# Side-chain swaps in a minibinder against an Rrf2 family regulator

The target was an Rrf2 family transcriptional regulator from the Terrabacteria group, possibly a single domain of it: MRLTAKSEYGLLAMMDLACRGGVSPVSAREISERQVIPAKFLEQLFAGLRKAGLVTAVRGARGGFILVRDPSQITVLHVVEALEGPLKTTVCGGDRGASCGKNEACAAAAVWERATEAVRSVFENTTLAELASAQERLDAPRAARDTKNSGGS

The starting binder was a 68-residue miniprotein: SDPRAVLEEYAADARAGISPSRARYMARTLEILLKDMEEDDDDDDEDAEIISRMEDLIDYLKDYYENN

Backbone model:
Amino acid sequence: MRLTAKSEYGLLAMMDLACRGGVSPVSAREISERQVIPAKFLEQLFAGLRKAGLVTAVRGARGGFILVRDPSQITVLHVVEALEGPLKTTVCGGDRGASCGKNEACAAAAVWERATEAVRSVFENTTLAELASAQERLDAPRAARDTKNSGGS
Amino acid sequence: SDPRAVLEEYAADARAGISPSRARYMARTLEILLKDMEEDDDDDDEDAEIISRMEDLIDYLKDYYENN
């Protein structure tokens, strides 16, 4: 399974857009600063996300990126596959024989396939709207973090 | 271009049927893109066609979700 920094930063960038409502343009600079993503890497991420049709650019002084679909219609799987390609774990590359079908005849491959499907299920069932809501709850002000031992180290 | 790609997708979705909430989102997105294109001093003839189609689709979407 190949989940790289692209997926990690891509999810942060997409969640950031979702937190701003999806239709309010957010500049790459704002995302880079809030999410601590290297600016050059963020440019590459948005090129891929645009190509996948998940975001579009708005030009001009008040420009930035917006989501093409409502955050409730964009899954984590959509973002990951836009940036990494289809999820798969098999390393049975090479052609050991076109008729071999090793993926289905290999006991070890079955374990990797089950793990991939478990990950796919989690990503497929998680929307950007859910991520944005969860993040907003974490960012919400609160009266206390029970500060009685907060200074004790 | 990105505006044309969005317009084409939205037009297809509207023809296939959409919910009022999706229509509202699409109308807002198109308004943002339209405003951005109109503020650009570079008057491209291709933009004039896209702008006209966006205006028509915005009117359709707004009428749809205001009545549903």

The site on the target comprised strand residues Thr56 to Val58, Ile66 and Leu67, the loops at Gly21 to Val23, Arg59 to Gly60 and Val68 to Asp70, and the helical residues Arg50, Pro71 and Gln73. It offered nonpolar side chains, accessible backbone and several arginines, and the binder met it with helices 1 and 2.

All structures and binding effects here were computed, and none was measured. Each candidate was built on the best design so far, called the reference, and compared with it. Every swap was made in the binder.

## V6Q/Y25W

The first candidate was V6Q/Y25W, and the prediction was reduced binding. In the starting design, Val6 on helix 1 rested against the target's Thr56. Tyr25 on helix 2 lay against target Val23 and Arg69 to Pro71, and hydrogen-bonded to the backbone of Leu67 and Arg69. The candidate could not be placed reliably on the target. Tryptophan is larger and lacks the hydroxyl, while glutamine puts a polar group where valine was, so either swap could have been responsible.

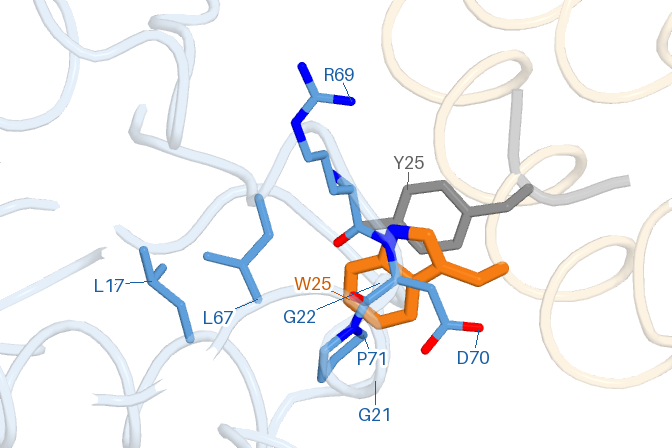
Y25W near target Gly22, Leu67, Arg69 and Pro71, with the old side chain in gray, the new one in orange and target residues in blue. Only one of the repeated predictions is pictured each time, with dashes for its possible hydrogen bonds; the text follows the consensus of the predictions, so the two can differ.

## Y10I/D36E

Introduced into this binder, Y10I/D36E was a predicted setback. Tyr10 on helix 1 had leaned on target Val68 and hydrogen-bonded to its backbone. Asp36 on helix 2 had touched Val58 and Arg59 and bonded to the Arg59 backbone. No dependable binding mode emerged. Isoleucine has no side-chain hydrogen bond to offer, and glutamate carries its carboxylate one carbon farther out, so both backbone bonds were plausibly at risk.

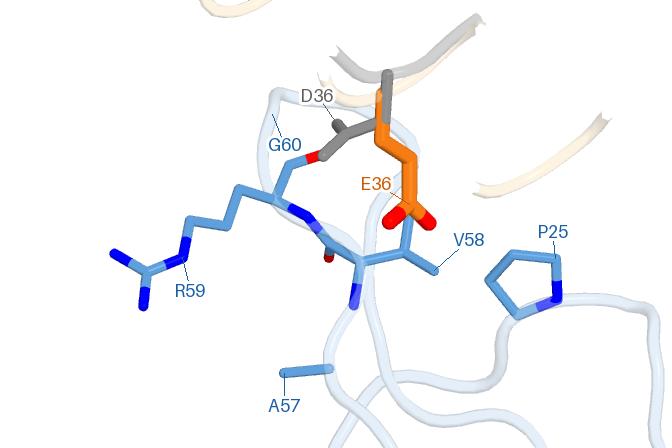
D36E laid onto the reference pose, beside target Val58, Arg59 and Gly60.

## Y10H/Y25W

Modelled binding by the Y10H/Y25W variant trailed that of the reference, and its position on the target was uncertain. Both swaps kept an aromatic ring but removed a tyrosine hydroxyl. An aromatic ring alone may not have been enough to engage the target backbone from Leu67 to Arg69, although the effects of the two swaps could not be separated.

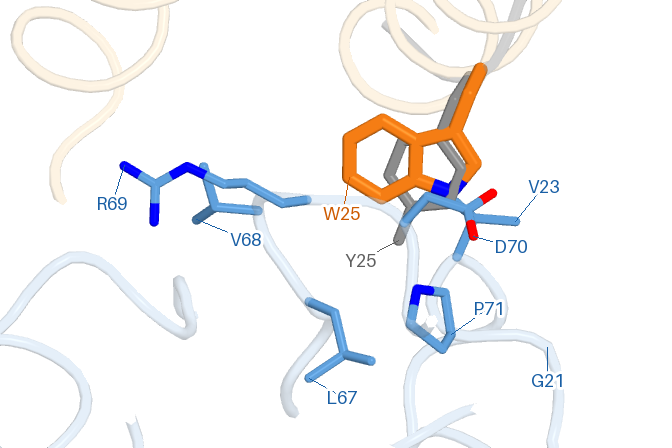
Y25W laid onto the reference pose, among target Val23, Leu67, Arg69 and Pro71.

## E9R/Y10R

For E9R/Y10R, the computed verdict was weaker binding. Glu9 on helix 1 had formed a salt bridge with target Arg69, next to the contact between Tyr10 and Val68. The candidate had no convincing docked arrangement. Repulsion between the new arginines and Arg69 was one possible cause, and the loss of the tyrosine was another.

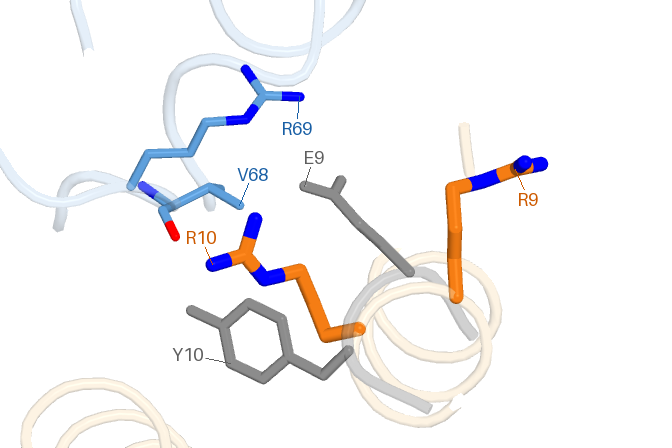
E9R/Y10R laid onto the reference pose, facing target Val68 and Arg69.

## Y25Q/T29Q

The Y25Q/T29Q pair was expected to set binding back. Thr29, a turn along helix 2 from Tyr25, had only grazed target Val23, Ile66 and Leu67. With glutamine at both positions, the complex could not be modelled with confidence. Flexible amides probably made a poor cover for this largely nonpolar patch, particularly once the tyrosine ring was gone.

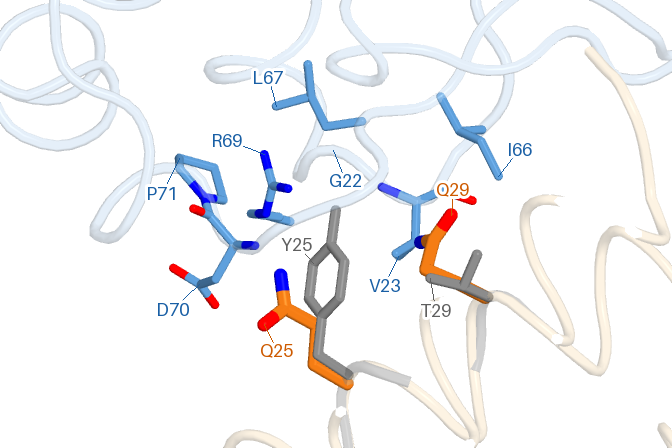
Y25Q/T29Q laid onto the reference pose, near target Val23, Ile66, Leu67 and Arg69.

## D40E

Predicted binding by the D40E variant resembled that of the reference. Asp40, at the end of helix 2, had made no persistent contact with the target. The longer glutamate reached target Arg59, lying against it and forming a salt bridge, and the binder's Lys35 was no longer close to the like-charged target Arg62. Both changes looked helpful, so the contacts did not explain the flat result. The swap was not kept.

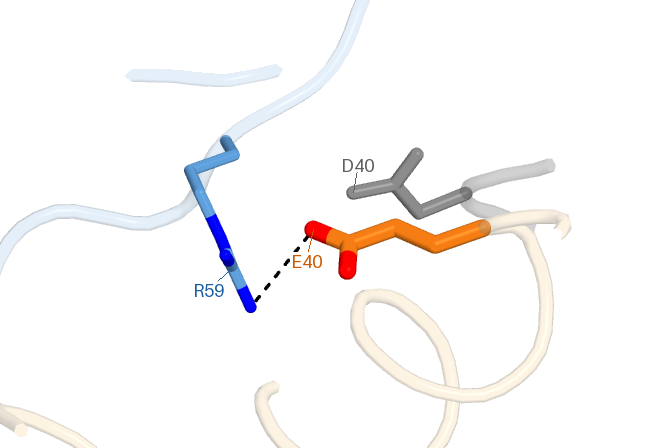
D40E beside target Arg59.

## D2E

Next came D2E, with essentially no predicted effect on binding. Asp2, at the start of helix 1, had formed a salt bridge with target Arg50 and hydrogen bonds to Thr56 and the Ala57 backbone. Glutamate kept the Arg50 and Ala57 interactions and gave up the Thr56 bond, but lay more closely along Arg50. The trade was apparently even, and Asp2 stayed.

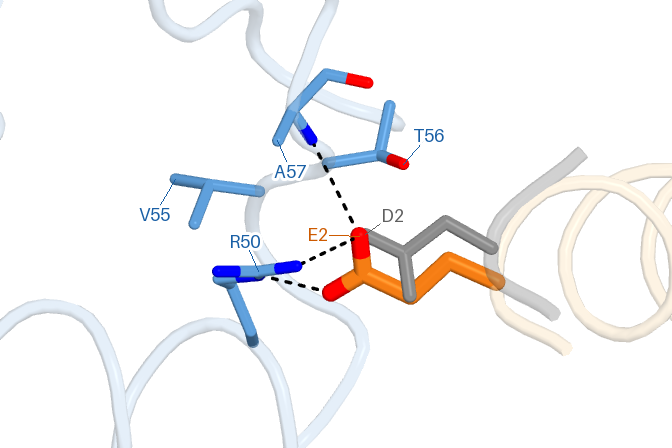
D2E with target Arg50, Thr56 and Ala57.

## D2Y/D36E

Placed in the starting design, D2Y/D36E was a loss for modelled binding, and the binder found no well-defined seat. Tyrosine removed the charge that had paired with target Arg50, while Glu36 lengthened the side chain that had bonded to the Arg59 backbone. Either could have mattered, so this did not establish that position 2 required an acid.

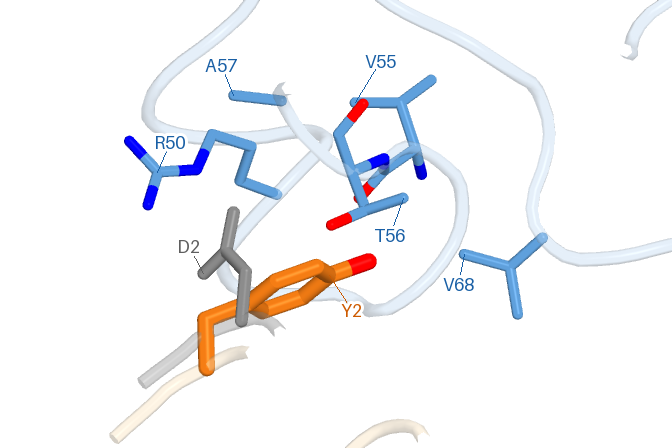
D2Y laid onto the reference pose, near target Arg50, Thr56 and Ala57.

## E9Q/T29V

Predicted binding by the E9Q/T29V variant far surpassed that of the reference. Gln9 gave up the salt bridge to target Arg69 and only brushed Gly53, Val68 and Arg69. Val29 settled against target Ile66, which threonine had merely skimmed. Valine has nearly the shape of threonine, with a methyl in place of the hydroxyl, and that would suit a nonpolar neighbour. This was an appealing explanation, but neither swap was tried alone. Both were carried forward in the new reference.

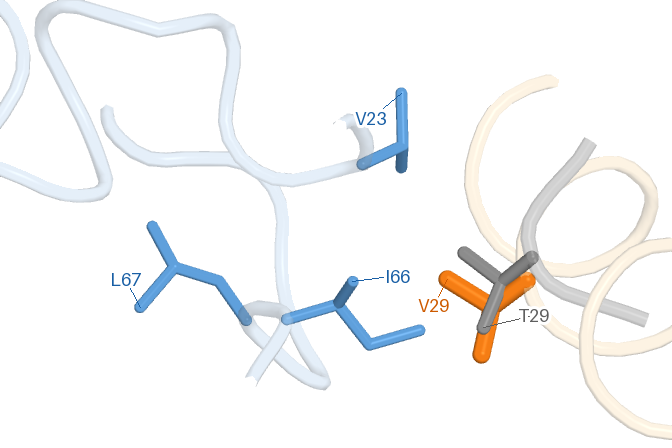
T29V facing target Val23, Ile66 and Leu67.

## L33N/D40N

On that background came L33N/D40N, and the prediction was sharply reduced binding. In the new reference, Leu33 on helix 2 sat against target Thr56, and Asp40 now formed a salt bridge with Arg59. The candidate had no trustworthy pose. Asparagine made position 33 polar and position 40 neutral, so the loss could have reflected poorer nonpolar contact, the missing charge, or both.

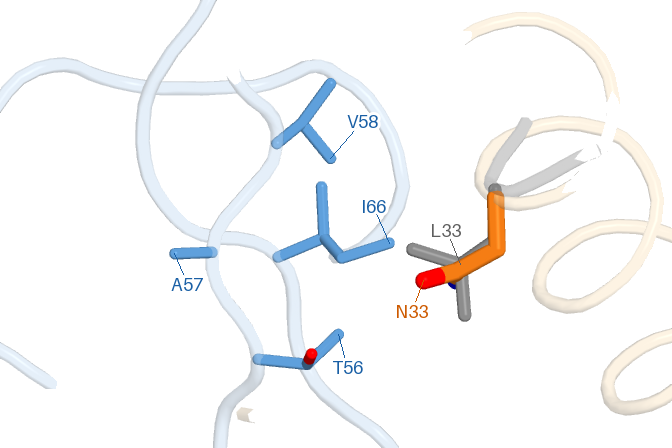
L33N laid onto the reference pose, near target Thr56, Val58 and Ile66.

## L33M/D36E

Although conservative on paper, L33M/D36E was a large predicted setback. Met33 still met target Thr56, and Glu36 still lay against Val58 and Arg59, but the hydrogen bond to the Arg59 backbone was gone. The extra methylene may have carried the carboxylate past its partner. A cost from the more flexible methionine could not be excluded.

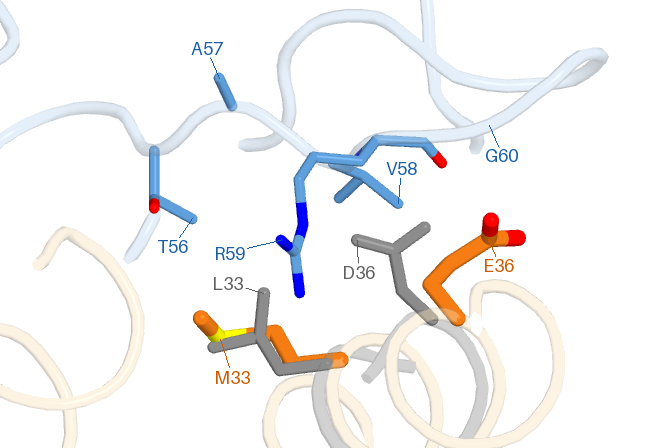
L33M/D36E along target Thr56, Val58 and Arg59.

## Y25I

Computed binding by the Y25I variant fell far behind that of the reference. Here Tyr25 had hydrogen-bonded to the target backbone at Gly22, Leu67 and Arg69, and had lain against Val23, Leu67, Arg69 and Asp70. With isoleucine, no reliable complex was obtained. This single swap suggested that hydrophobicity could not stand in for a flat ring with a polar tip.

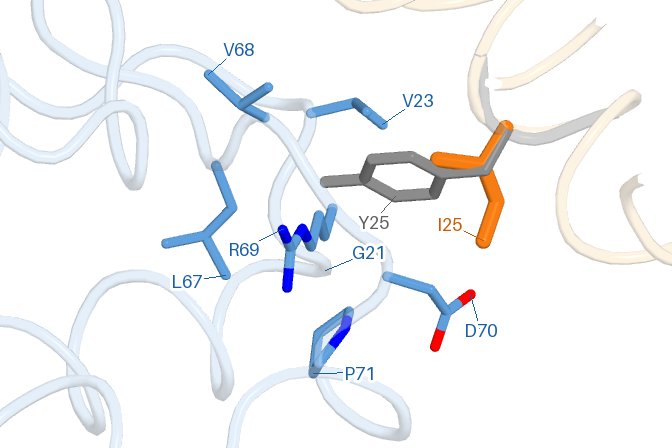
Y25I laid onto the reference pose, among target Val23, Leu67, Arg69 and Asp70.

## D36Q

With D36Q, the prediction was lower affinity. Gln36 preserved the contacts with target Val58 and Arg59, including the backbone hydrogen bond, so the contacts alone did not account for the drop. A short, negatively charged side chain may simply have suited the neighbourhood of Arg59 better than a longer neutral one.

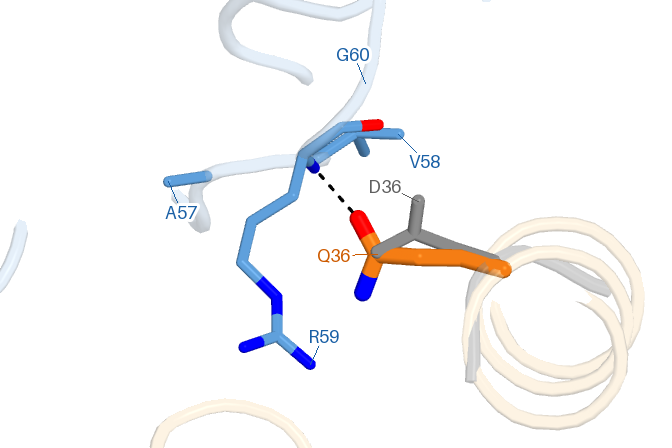
D36Q beside target Val58 and Arg59.

## D40Y

Introduced on its own, D40Y was an improvement for predicted binding. The tyrosine gave up the salt bridge and lay against target Arg59 and Gly60, while the binder's Asp41, in the following loop, took over the pairing with Arg59. An aromatic ring can lie favorably along an arginine, so the binder probably gained contact surface without sacrificing the charge interaction. On helix 1, Val6 shifted from target Thr56 to Val68, and Asp2 lost its bond to the Ala57 backbone. This candidate became the reference.

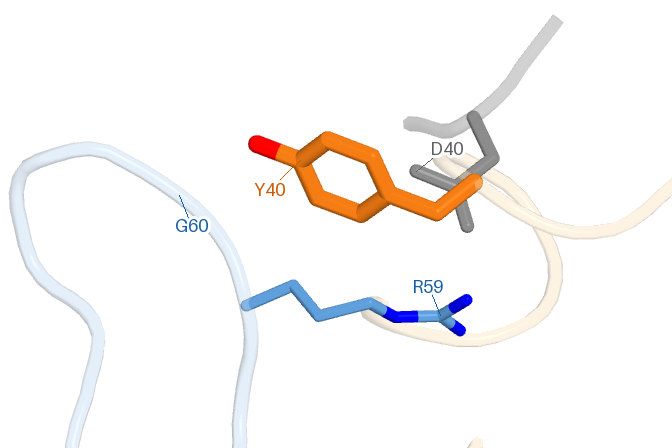
D40Y with target Arg59 and Gly60.

## Y25H

Binding by the Y25H variant was predicted to trail that of the new reference. Histidine did much of the tyrosine's job, touching target Val23, Leu67, Arg69 and Asp70 and keeping the backbone bonds to Leu67 and Arg69. It lost the Gly22 bond and the Pro71 contact, probably because the smaller side chain could not span the whole site.

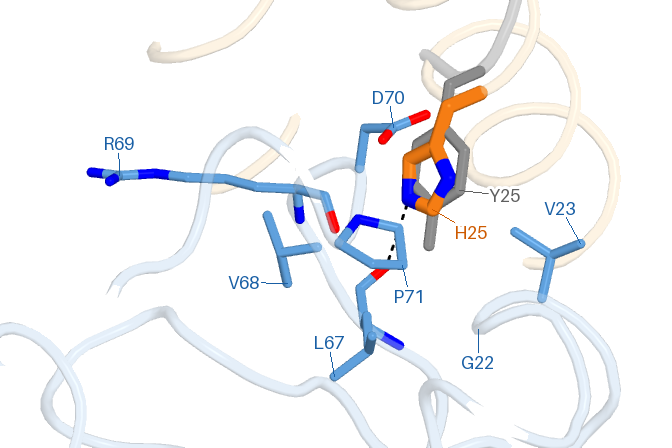
Y25H among target Gly22, Leu67, Arg69 and Pro71.

## D36Q with Tyr40 present

D36Q was also tried on the Tyr40 background, where the computed verdict was reduced binding. In this reference Asp36 formed a salt bridge with target Arg59 as well as the backbone bond, and glutamine kept the bond but not the bridge. Binder Asp2 regained its bond to target Ala57, but Leu33 left Thr56, and binder Arg22 came near the like-charged target Arg69. Both D36Q results were consistent with a preference for aspartate.

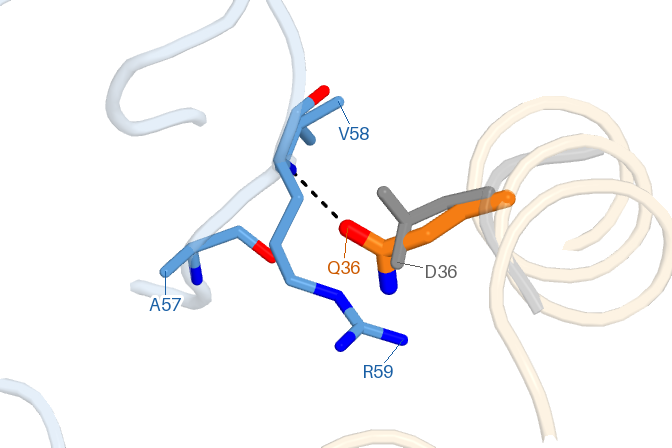
D36Q near target Ala57, Val58 and Arg59.

## Y25T

Put into the same reference, Y25T was a large setback for modelled binding. Thr25 made only glancing contact with target Val23 and Asp70, and the backbone hydrogen bonds disappeared. The binder's Ile32 also lost touch with Val23. Threonine has a hydroxyl, but evidently held it too close to the helix to reach the tyrosine's partners.

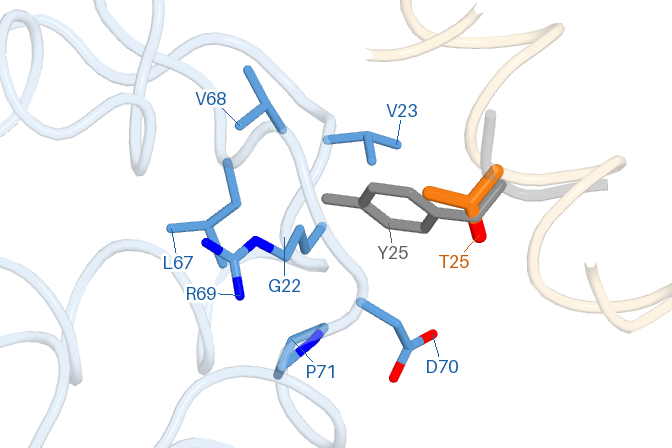
Y25T with target Gly22, Val23, Leu67 and Asp70.

## What the predictions favor at this site

The best design was E9Q/T29V/D40Y, which had a confidently modelled interface and was predicted to bind far better than the start: SDPRAVLEQYAADARAGISPSRARYMARVLEILLKDMEEYDDDDDEDAEIISRMEDLIDYLKDYYENN

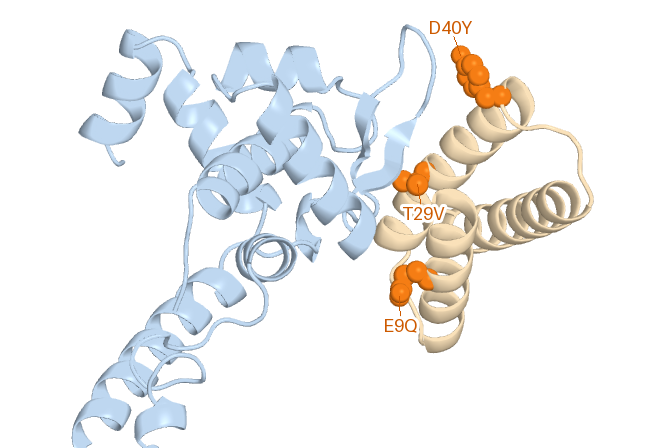
The final complex, with the target in pale blue, the binder in pale orange and the side chains that differ from the start as orange spheres.

The predictions favored a tyrosine at binder position 25, long enough to lie against target Val23 and Arg69 to Pro71 while bonding to the backbone of Gly22, Leu67 and Arg69. Farther along helix 2, they favored nonpolar side chains at 29, 32 and 33, facing target Val23, Ile66, Val58 and Thr56. Val29 shared its credit with Gln9, Ile32 was never varied, and Leu33 was changed only in pairs.

Around target Arg59, the preferred arrangement was a short acid at binder position 36 and a tyrosine at 40, with Asp41 supplying a further salt bridge. On helix 1, either aspartate or glutamate at position 2 served target Arg50. Val6 and Tyr10 covered target Val68, though neither was tested alone, and the salt bridge from position 9 appeared dispensable.

The predictions argued most clearly against shortening Tyr25 or replacing Asp36 with glutamine. Every pair containing Trp25 or Glu36, or replacing Tyr10, also lost ground. An added salt bridge alone brought no computed gain, and the design that fared best combined close nonpolar and aromatic contact with side chains of the right length to reach the target's backbone.